The starting design is a 114-residue nanobody that lies against a helical face of a TATA-binding protein interacting protein from Lentinula, possibly just one domain of it.

Target sequence: MRPWTHKVDDGLEARKTAYETMYTLLDTCLHKLDLRLFLERVVLGLADDSDETKVICHMMLFRLSQVAPAAVSQRLDEATPQLEKTMKVATVTKDIVKQDLERAAELQRSALRAVAALSKIGAAQV

Starting nanobody: QVQLVESGGGLVQAGGSLRLSCAASGSISSADAVGWYRQAPGKQRELVAAILINGTTYYADSVKGRFTLSRDNAKNTVYLQMNSLKPEDTAVYYCNVIEDREYWGQGTQVTVSS

In silico complex, binder last:
Amino acid sequence: MRPWTHKVDDGLEARKTAYETMYTLLDTCLHKLDLRLFLERVVLGLADDSDETKVICHMMLFRLSQVAPAAVSQRLDEATPQLEKTMKVATVTKDIVKQDLERAAELQRSALRAVAALSKIGAAQV
Amino acid sequence: QVQLVESGGGLVQAGGSLRLSCAASGSISSADAVGWYRQAPGKQRELVAAILINGTTYYADSVKGRFTLSRDNAKNTVYLQMNSLKPEDTAVYYCNVIEDREYWGQGTQVTVSS
């Protein structure tokens, strides 16, 4: 029972499914969620190796900034630097296929949209 | 609907300066974010600079210290002052506004010759 070492992220599909399920729960069961624990997981996902996972977490932060801004405000110091890092990353483009170029641009815009939403409640983040 | 029109692009020698303008057809004072992206041939469109509704600004590392983003809410205009231009800054520059939805301008060409 040992963790194996791989170049491939073996947990990607499970993590993606878990974050997608979180998004569904947010959309349907907001008032039943422990928002502190929920946001802890969302913030962890901002640093995930998967761009798709990051985008899902951006969408959840955007939604939470609108429906539960007080809870999001508790995590601004953790979330904002991760979003800024993602927003500023430039992808090397000479060896990249067109679809990868479009995904990288989408990730930057997704992060910008999320940090912009946080800034609307982030007056306390002076 | 908000329409965005960029202007101020052109040909400039390395070390020179340009000022890009983005005129919006409506108020941008309530926009969540406004900014500039650029796209060189065969490359992704990349963020150059953005300013949030709370006034926070972001710059790509490659342009920090050389470019300055500002806006004039009375004129519904966003500016990008580009100083110390390098050939690597050659691209089509696009204005972007995030409000109720995302809006893009048509782009303006900036060409920096060595």

Residues are numbered sequentially along each chain, not by an antibody scheme. All structures and outcomes here come from computation, with no assay behind them.

Binder Tyr37, Ala50 and Ile98 gather around the target's Leu112, while binder Leu52 covers its Val115, Ala116 and Ser119. Binder Tyr58 hydrogen-bonds to target Glu84. Salt bridges join binder Asp32 to target Lys120 and binder Glu102 to target Arg109. The framework also contributes through Gln44, Leu47 and Trp104. Each round mutates the binder, starting from the baseline, which is the best design so far.

Round 1 makes Tyr58Ser in CDR2, where the tyrosine bonds to target Glu84 and rests against Met87 and Val115. With serine installed, the nanobody is predicted to be an inferior binder. It has no reliable placement on the target, probably because serine is too short to replace the ring's contacts. The baseline stands.

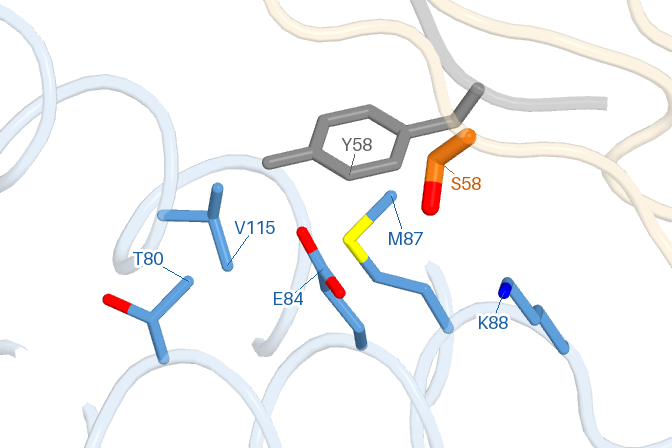
Tyr58Ser near target Glu84, Met87 and Val115, with the old side chain gray, the new one orange and target residues blue. The close-ups each come from a single predicted structure, whose polar contacts are dashed; some don't hold up in repeat predictions, and the text doesn't count them.

Round 2 makes Asp32Gln in CDR1, replacing the salt bridge partner of target Lys120. Judged against the baseline, the predicted hold is far firmer. The pose shifts, and Gln32 lies against target Ala116, Ala117 and Lys120. Binder Ile53 now reaches target Ser119 and Lys120, and binder Glu102 contacts target Arg113. A longer, uncharged side chain probably suits the alanine patch better than a short carboxylate, which is costly to strip of water. This variant becomes the baseline.

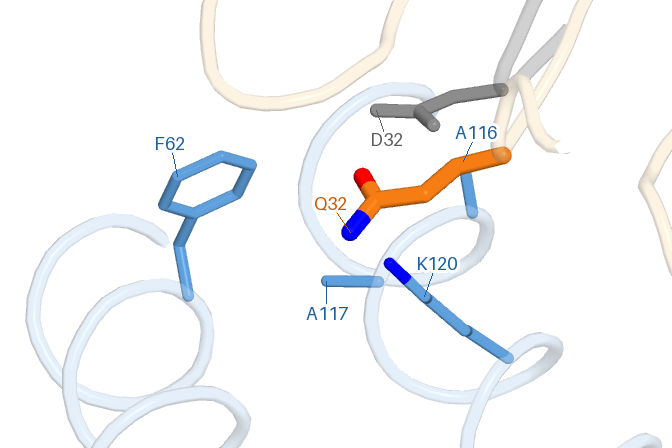
Asp32Gln beside target Phe62, Ala116, Ala117 and Lys120.

Round 3 combines Gln32Asn, Tyr58Leu and Glu99Ala. Gln32 covers the target's alanine patch, Tyr58 now meets its Glu84, Met87 and Lys88, and Glu99 grazes its Phe62. After these mutations, predicted affinity is much lower. Asn32 keeps the same partners and Ala99 remains peripheral, but Leu58 retains only target Met87, and binder Leu52 loses target Val115. The thinner CDR2 contact is a plausible cause, though no mutation is isolated.

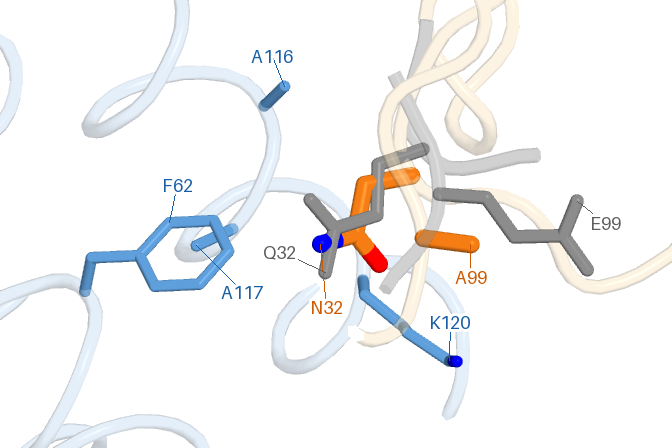
Gln32Asn and Glu99Ala near target Phe62, Ala116, Ala117 and Lys120.

Round 4 makes Leu52Asn, Ile53Leu and Tyr58Phe. Leu52 and Ile53 cover the target helix from Val115 to Lys120, and Tyr58 bonds to target Glu84. The variant looks like a much worse binder in the prediction, with no dependable pose. A polar amide may sit poorly against target Val115 and Ala116, but the other mutations could matter as much.

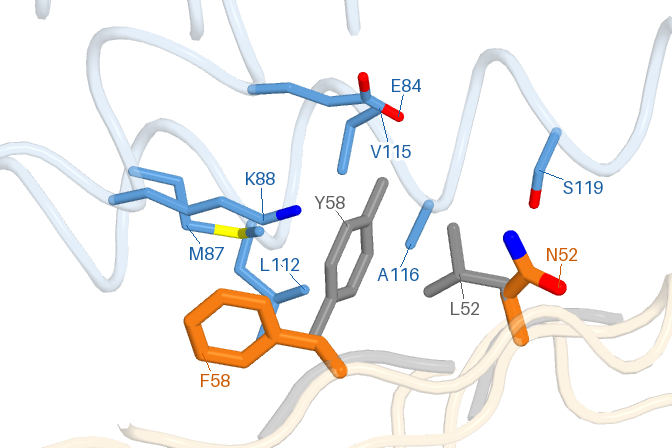
Tyr58Phe and Leu52Asn, laid onto the earlier design's pose, with target Glu84, Met87, Val115 and Ala116.

Round 5 brings Ile53Ser, Asn54Ile and Asp100Glu. Ile53 touches target Ser119 and Lys120, Asn54 touches Ser119, and Asp100 brushes target Phe62. With these installed, the nanobody is expected to be a far inferior binder. Ile54 keeps target Ser119, but Ser53 only skims Lys120 and Glu100 only skims Arg113. The pose shifts, and binder Gln32 and Leu52 lose part of their grip on the helix, which new contacts elsewhere apparently cannot offset.

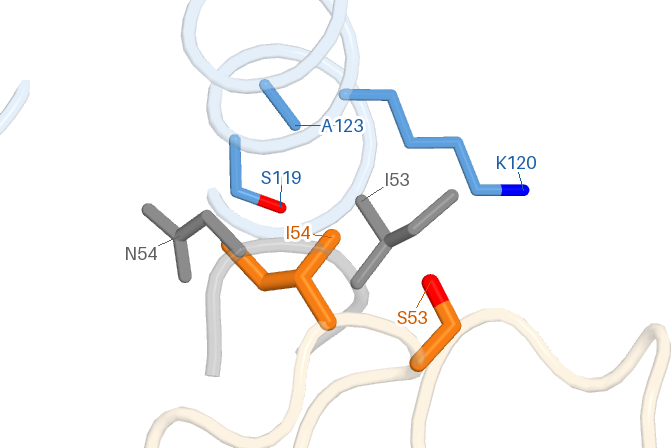
Asn54Ile and Ile53Ser beside target Ser119, Lys120 and Ala123.

Round 6 makes Ala33Trp, Ala50Leu and Asn54His. The old residues respectively graze target Ala116, touch Leu112 and touch Ser119. Against the baseline, the modelled hold is far looser, and no clear binding mode emerges. Tryptophan may be too bulky so near the helix, although this combination cannot establish that.

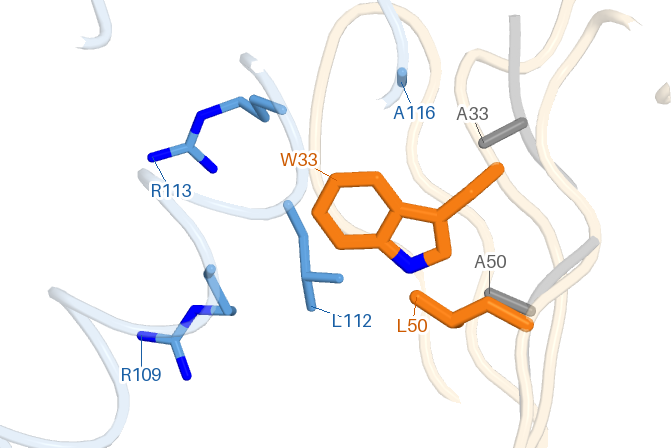
Ala33Trp and Ala50Leu facing target Arg109, Leu112, Arg113 and Ala116.

Round 7 makes Tyr58Thr, replacing the side chain that spans target Glu84, Met87 and Lys88. Predicted affinity is much lower, and the nanobody's position is uncertain. Like serine, threonine offers a hydroxyl but presumably lacks the reach and surface of the ring.

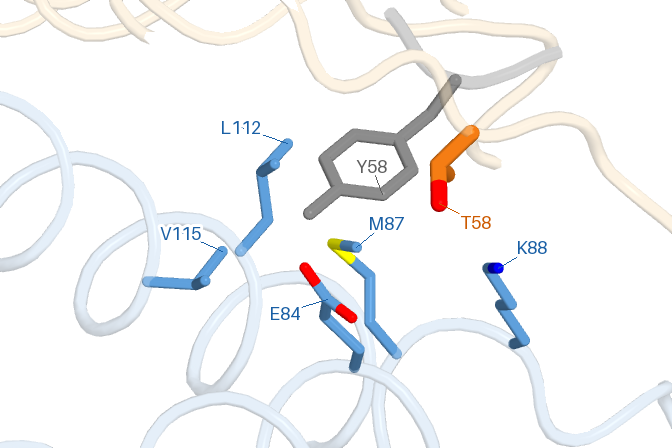
Tyr58Thr near target Glu84, Met87 and Lys88.

Round 8 combines Gln32Glu, Tyr58Phe and Ile98Val. Gln32 lies on the target's alanine patch, Tyr58 bonds to its Glu84, and Ile98 contacts its Leu112 and Arg113. The variant looks like a much worse binder by computation and finds no convincing pose. It restores an acid at 32, removes a hydroxyl and trims a nonpolar contact, and any of these might contribute.

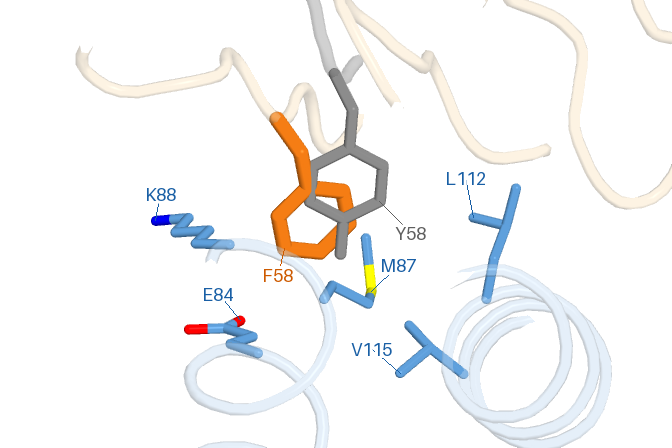
Tyr58Phe with target Glu84, Met87, Lys88, Leu112 and Val115.

Round 9 makes Tyr58Phe alone, keeping the ring but removing the hydroxyl that bonds to target Glu84. With phenylalanine installed, the nanobody is predicted to be a far inferior binder, without a trustworthy placement. This particular baseline seems to depend on the hydroxyl. The mutation alone could therefore account for the losses in rounds 4 and 8, so those rounds say little about its companions.

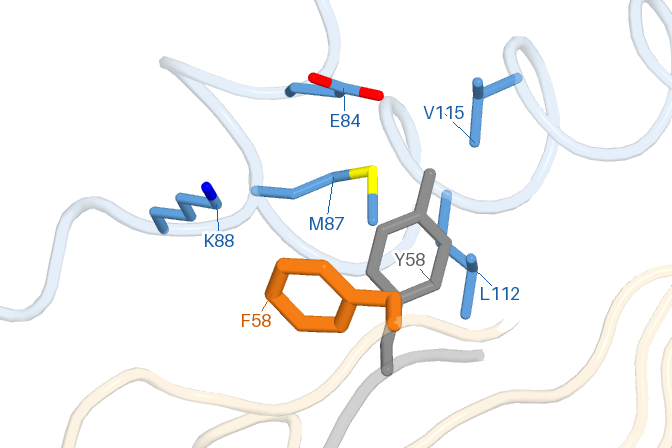
Tyr58Phe on its own, beside target Glu84, Met87 and Lys88.

Round 10 makes Leu52Asp, Ile53Phe and Thr56Leu. Leu52 and Ile53 lie along the target helix, while Thr56 has no lasting contact. The predicted hold is far looser than the baseline's, and the pose is unresolved. A charge against nonpolar target Val115 and Ala116 is a reasonable suspect, though it is not tested alone.

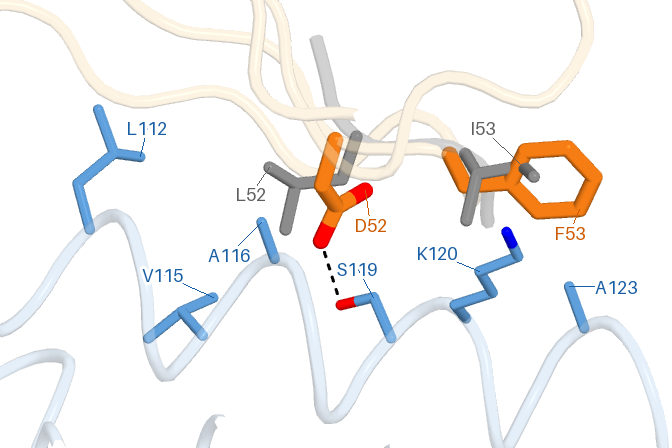
Leu52Asp and Ile53Phe along target Val115, Ala116, Ser119 and Lys120.

Round 11 makes Glu102Asp in CDR3, shortening the acid that forms a salt bridge with target Arg113. After this mutation, computed affinity is much lower, and no reliable pose remains. The charge is unchanged, so the likely issue is reach, given how this baseline sits.

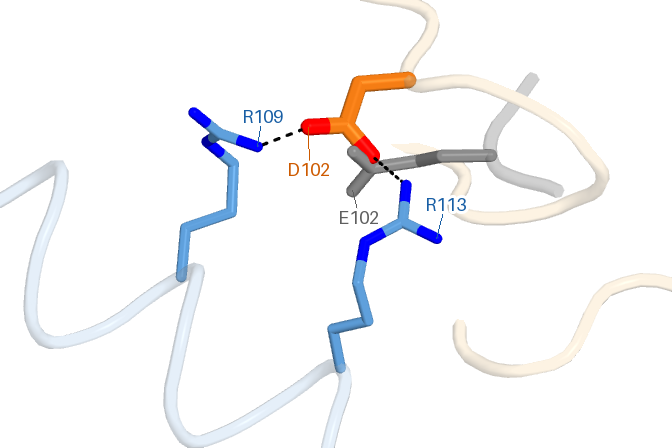
Glu102Asp facing target Arg109 and Arg113.

Round 12 combines Tyr58Ser, Ile98Val and Glu102Asp, shortening side chains that touch the target's Glu84 patch, Leu112 and Arg113. The variant looks like a much worse binder in the model and cannot be placed with confidence. Tyr58Ser and Glu102Asp have each lowered the prediction alone, so the effect of Ile98Val stays unknown.

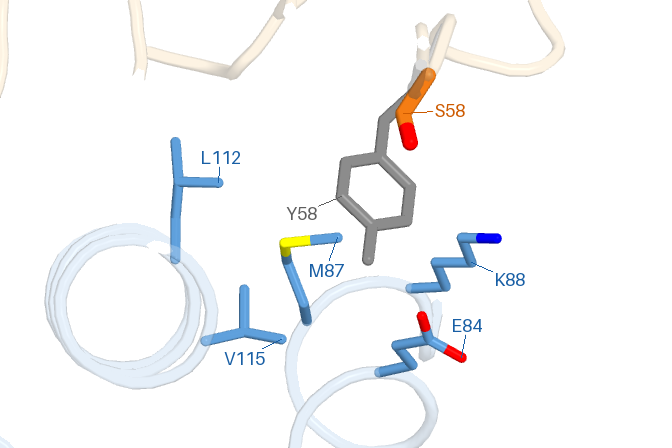
Tyr58Ser, laid onto the earlier design's pose, near target Glu84, Met87 and Lys88.

Round 13 makes Ile53Leu, Asn54Asp and Tyr58Ser. Ile53 and Asn54 meet target Ser119, and Tyr58 meets target Glu84, Met87 and Lys88. With these installed, the nanobody is expected to be a far inferior binder, and its docking is ill defined. Loss of the ring may be explanation enough. The baseline is still the Asp32Gln design.

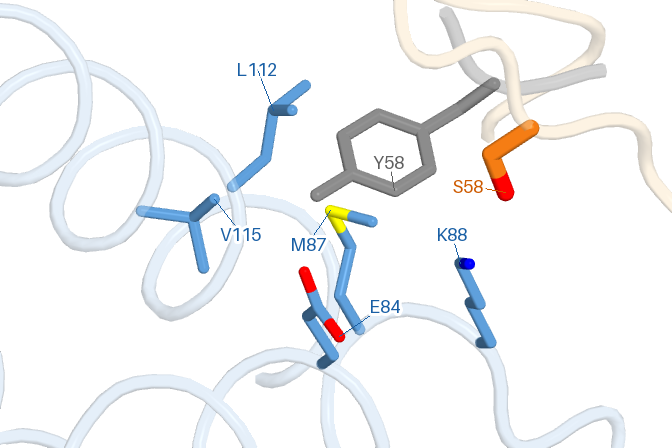
Tyr58Ser among target Glu84, Met87, Lys88, Leu112 and Val115.

Round 14 brings Gln32Arg, Ala50Phe and Glu102Asp. Gln32 touches target Ala116, Ala117 and Lys120, Ala50 touches Leu112, and Glu102 pairs with Arg113. Judged against the baseline, the predicted hold is firmer. Arg32 keeps the old partners and adds target Phe62, despite the like charge of nearby Lys120. Phe50 spans target Met87 and Leu112, and Asp102 bridges to Arg113. Binder Ser30 gains a backbone hydrogen bond to target Lys120, while binder Leu47 loses one to target Gln108.

The added packing may be what makes the shorter acid acceptable here, but no single mutation can take the credit. All three pass into the new baseline.

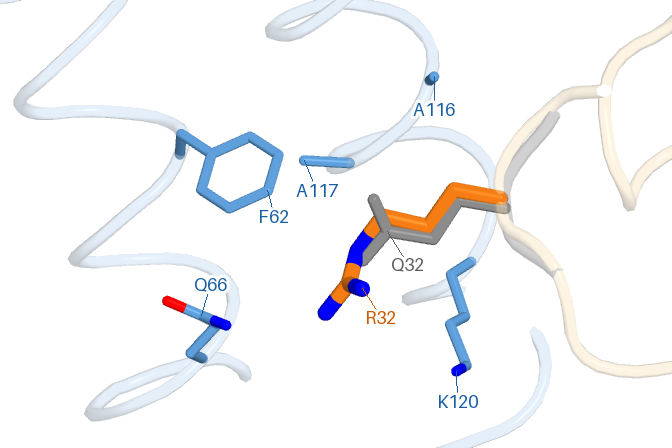
Gln32Arg with target Phe62, Gln66, Ala116, Ala117 and Lys120.

Round 15 makes Ser30Gly, Arg32His and Tyr58Trp. Ser30 has the backbone bond to target Lys120, Arg32 stretches to target Phe62, and Tyr58 occupies the Glu84 patch. After these mutations, predicted affinity is much lower. Gly30 preserves the bond, but His32 loses target Phe62 and Ala117, and Trp58 makes no persistent contact. Histidine seems too short and tryptophan a poor fit, though their effects cannot be separated.

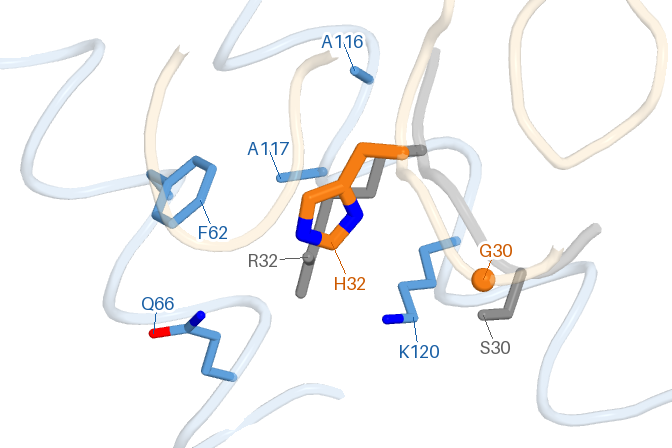
Arg32His and Ser30Gly near target Phe62, Ala116, Ala117 and Lys120.

Round 16 makes Tyr58Phe on the current baseline, where the tyrosine still bonds to target Glu84 and touches Met87 and Lys88. The variant looks like neither a better nor a worse binder in the prediction. Phe58 rests against target Glu84 and Met87 without the hydrogen bond. The contrast with round 9 suggests that the contacts gained in round 14 make the hydroxyl dispensable. The baseline keeps tyrosine.

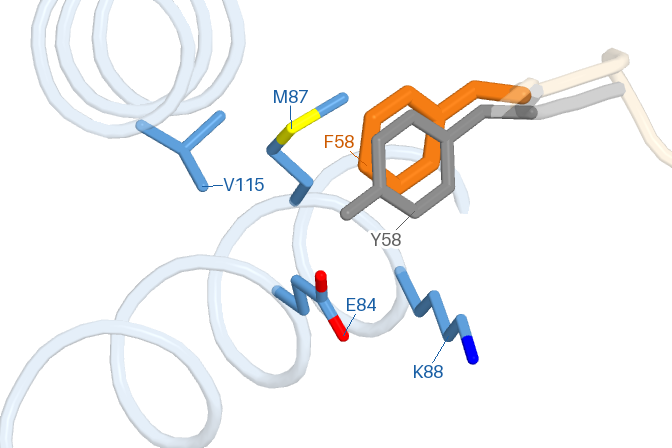
Tyr58Phe beside target Glu84, Met87, Lys88 and Val115.

Round 17 makes Ala33Asn, at a residue that only grazes target Ala116. With asparagine installed, the nanobody is predicted to be an inferior binder. Asn33 presses against Ala116 and hydrogen-bonds to target Ser119. However, binder Ser30 loses its bond to target Lys120, and binder Arg32 loses target Phe62 and Ala116. The larger side chain probably displaces its neighbors, costing more than its new bond returns.

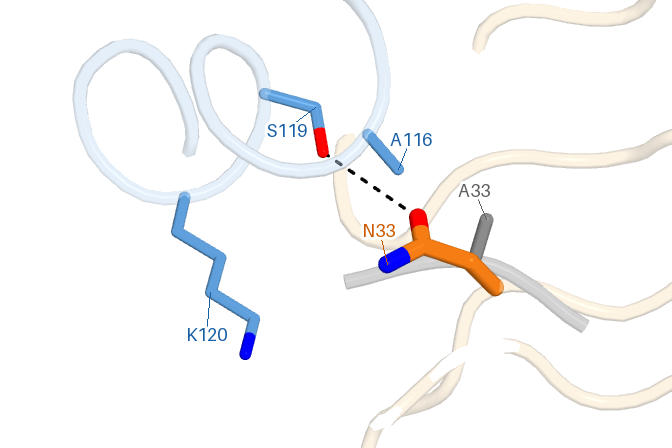
Ala33Asn next to target Ala116, Ser119 and Lys120.

Round 18 combines Ala31Gly, Arg32Asn and Asn54Gly. Ala31 has no regular partner, Arg32 runs from target Phe62 to Lys120, and Asn54 touches target Ser119. Against the baseline, the modelled hold is looser. None of the new residues keeps a steady contact. Binder Ser30 also loses its bond to target Lys120, and binder Ile53 leaves target Ser119. Shorter side chains and more flexible loops may together loosen this end of the interface.

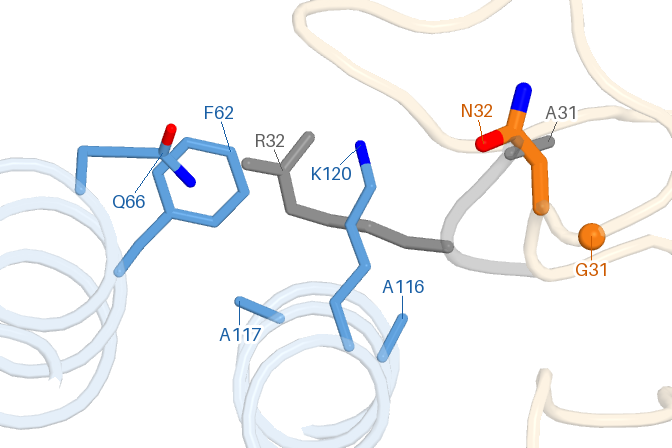
Arg32Asn and Ala31Gly near target Phe62, Ala116, Ala117 and Lys120.

Round 19 makes Leu52Phe, where leucine covers target Val115, Ala116 and Ser119. After this mutation, predicted affinity is higher. Phe52 keeps those partners and extends to target Leu112. Binder Arg32 gains a backbone hydrogen bond to target Ser119, binder Leu47 reaches target Leu112, and binder Ile98 reaches target Ala116. The broader ring likely fills this nonpolar surface more completely, and the mutation is kept.

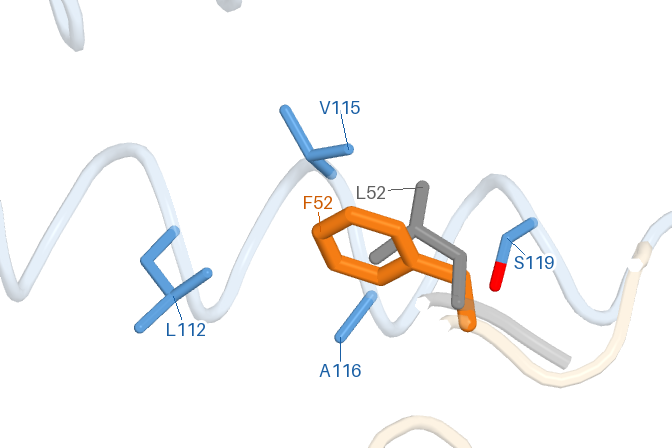
Leu52Phe against target Leu112, Val115, Ala116 and Ser119.

The best design overall carries Asp32Arg, Ala50Phe, Leu52Phe and Glu102Asp relative to the start. It is predicted to bind far better than the starting nanobody, with a confidently modelled interface.

Final nanobody: QVQLVESGGGLVQAGGSLRLSCAASGSISSARAVGWYRQAPGKQRELVAFIFINGTTYYADSVKGRFTLSRDNAKNTVYLQMNSLKPEDTAVYYCNVIEDRDYWGQGTQVTVSS

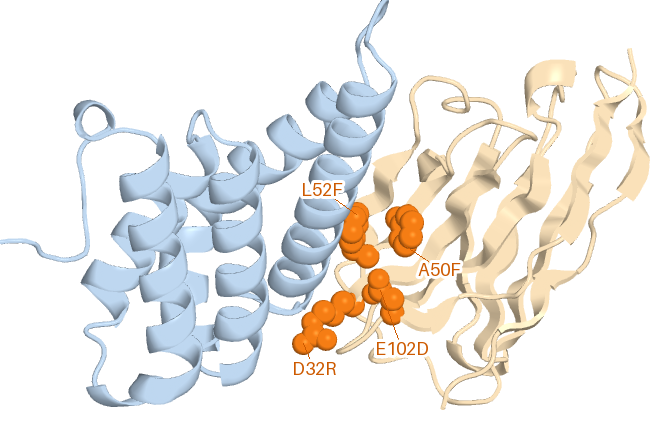
The whole final complex, with the target pale blue, the binder pale orange and side chains that differ from the start as orange spheres.

The predictions favor a binder that covers the target's Leu112, Val115 and Ala116 with nonpolar side chains. Phenylalanine at binder position 52 has direct support, while Phe50 is supported only in combination. Binder Tyr37, Leu47 and Ile98 complete the cluster around target Leu112. At binder position 32, they favor a long side chain, glutamine or arginine, lying across target Ala116, Ala117 and Lys120, over a short acid.

Binder position 58 is best served by a single aromatic ring against target Met87. Tyrosine is the safer choice, since phenylalanine matches it only in the later baseline tested. The target's Arg109 and Arg113 are met by an acid at binder position 102, with aspartate tolerated only alongside the changes at 32 and 50. In the final model that acid bridges both arginines, and binder Tyr37 and Asn96 also hydrogen-bond to Arg109.

The predictions argue against small residues at binder position 58, against enlarging Ala33 and, less conclusively, against polar residues at 52. They also advise rechecking a conservative mutation whenever the baseline changes, because its effect can depend on the rest of the interface.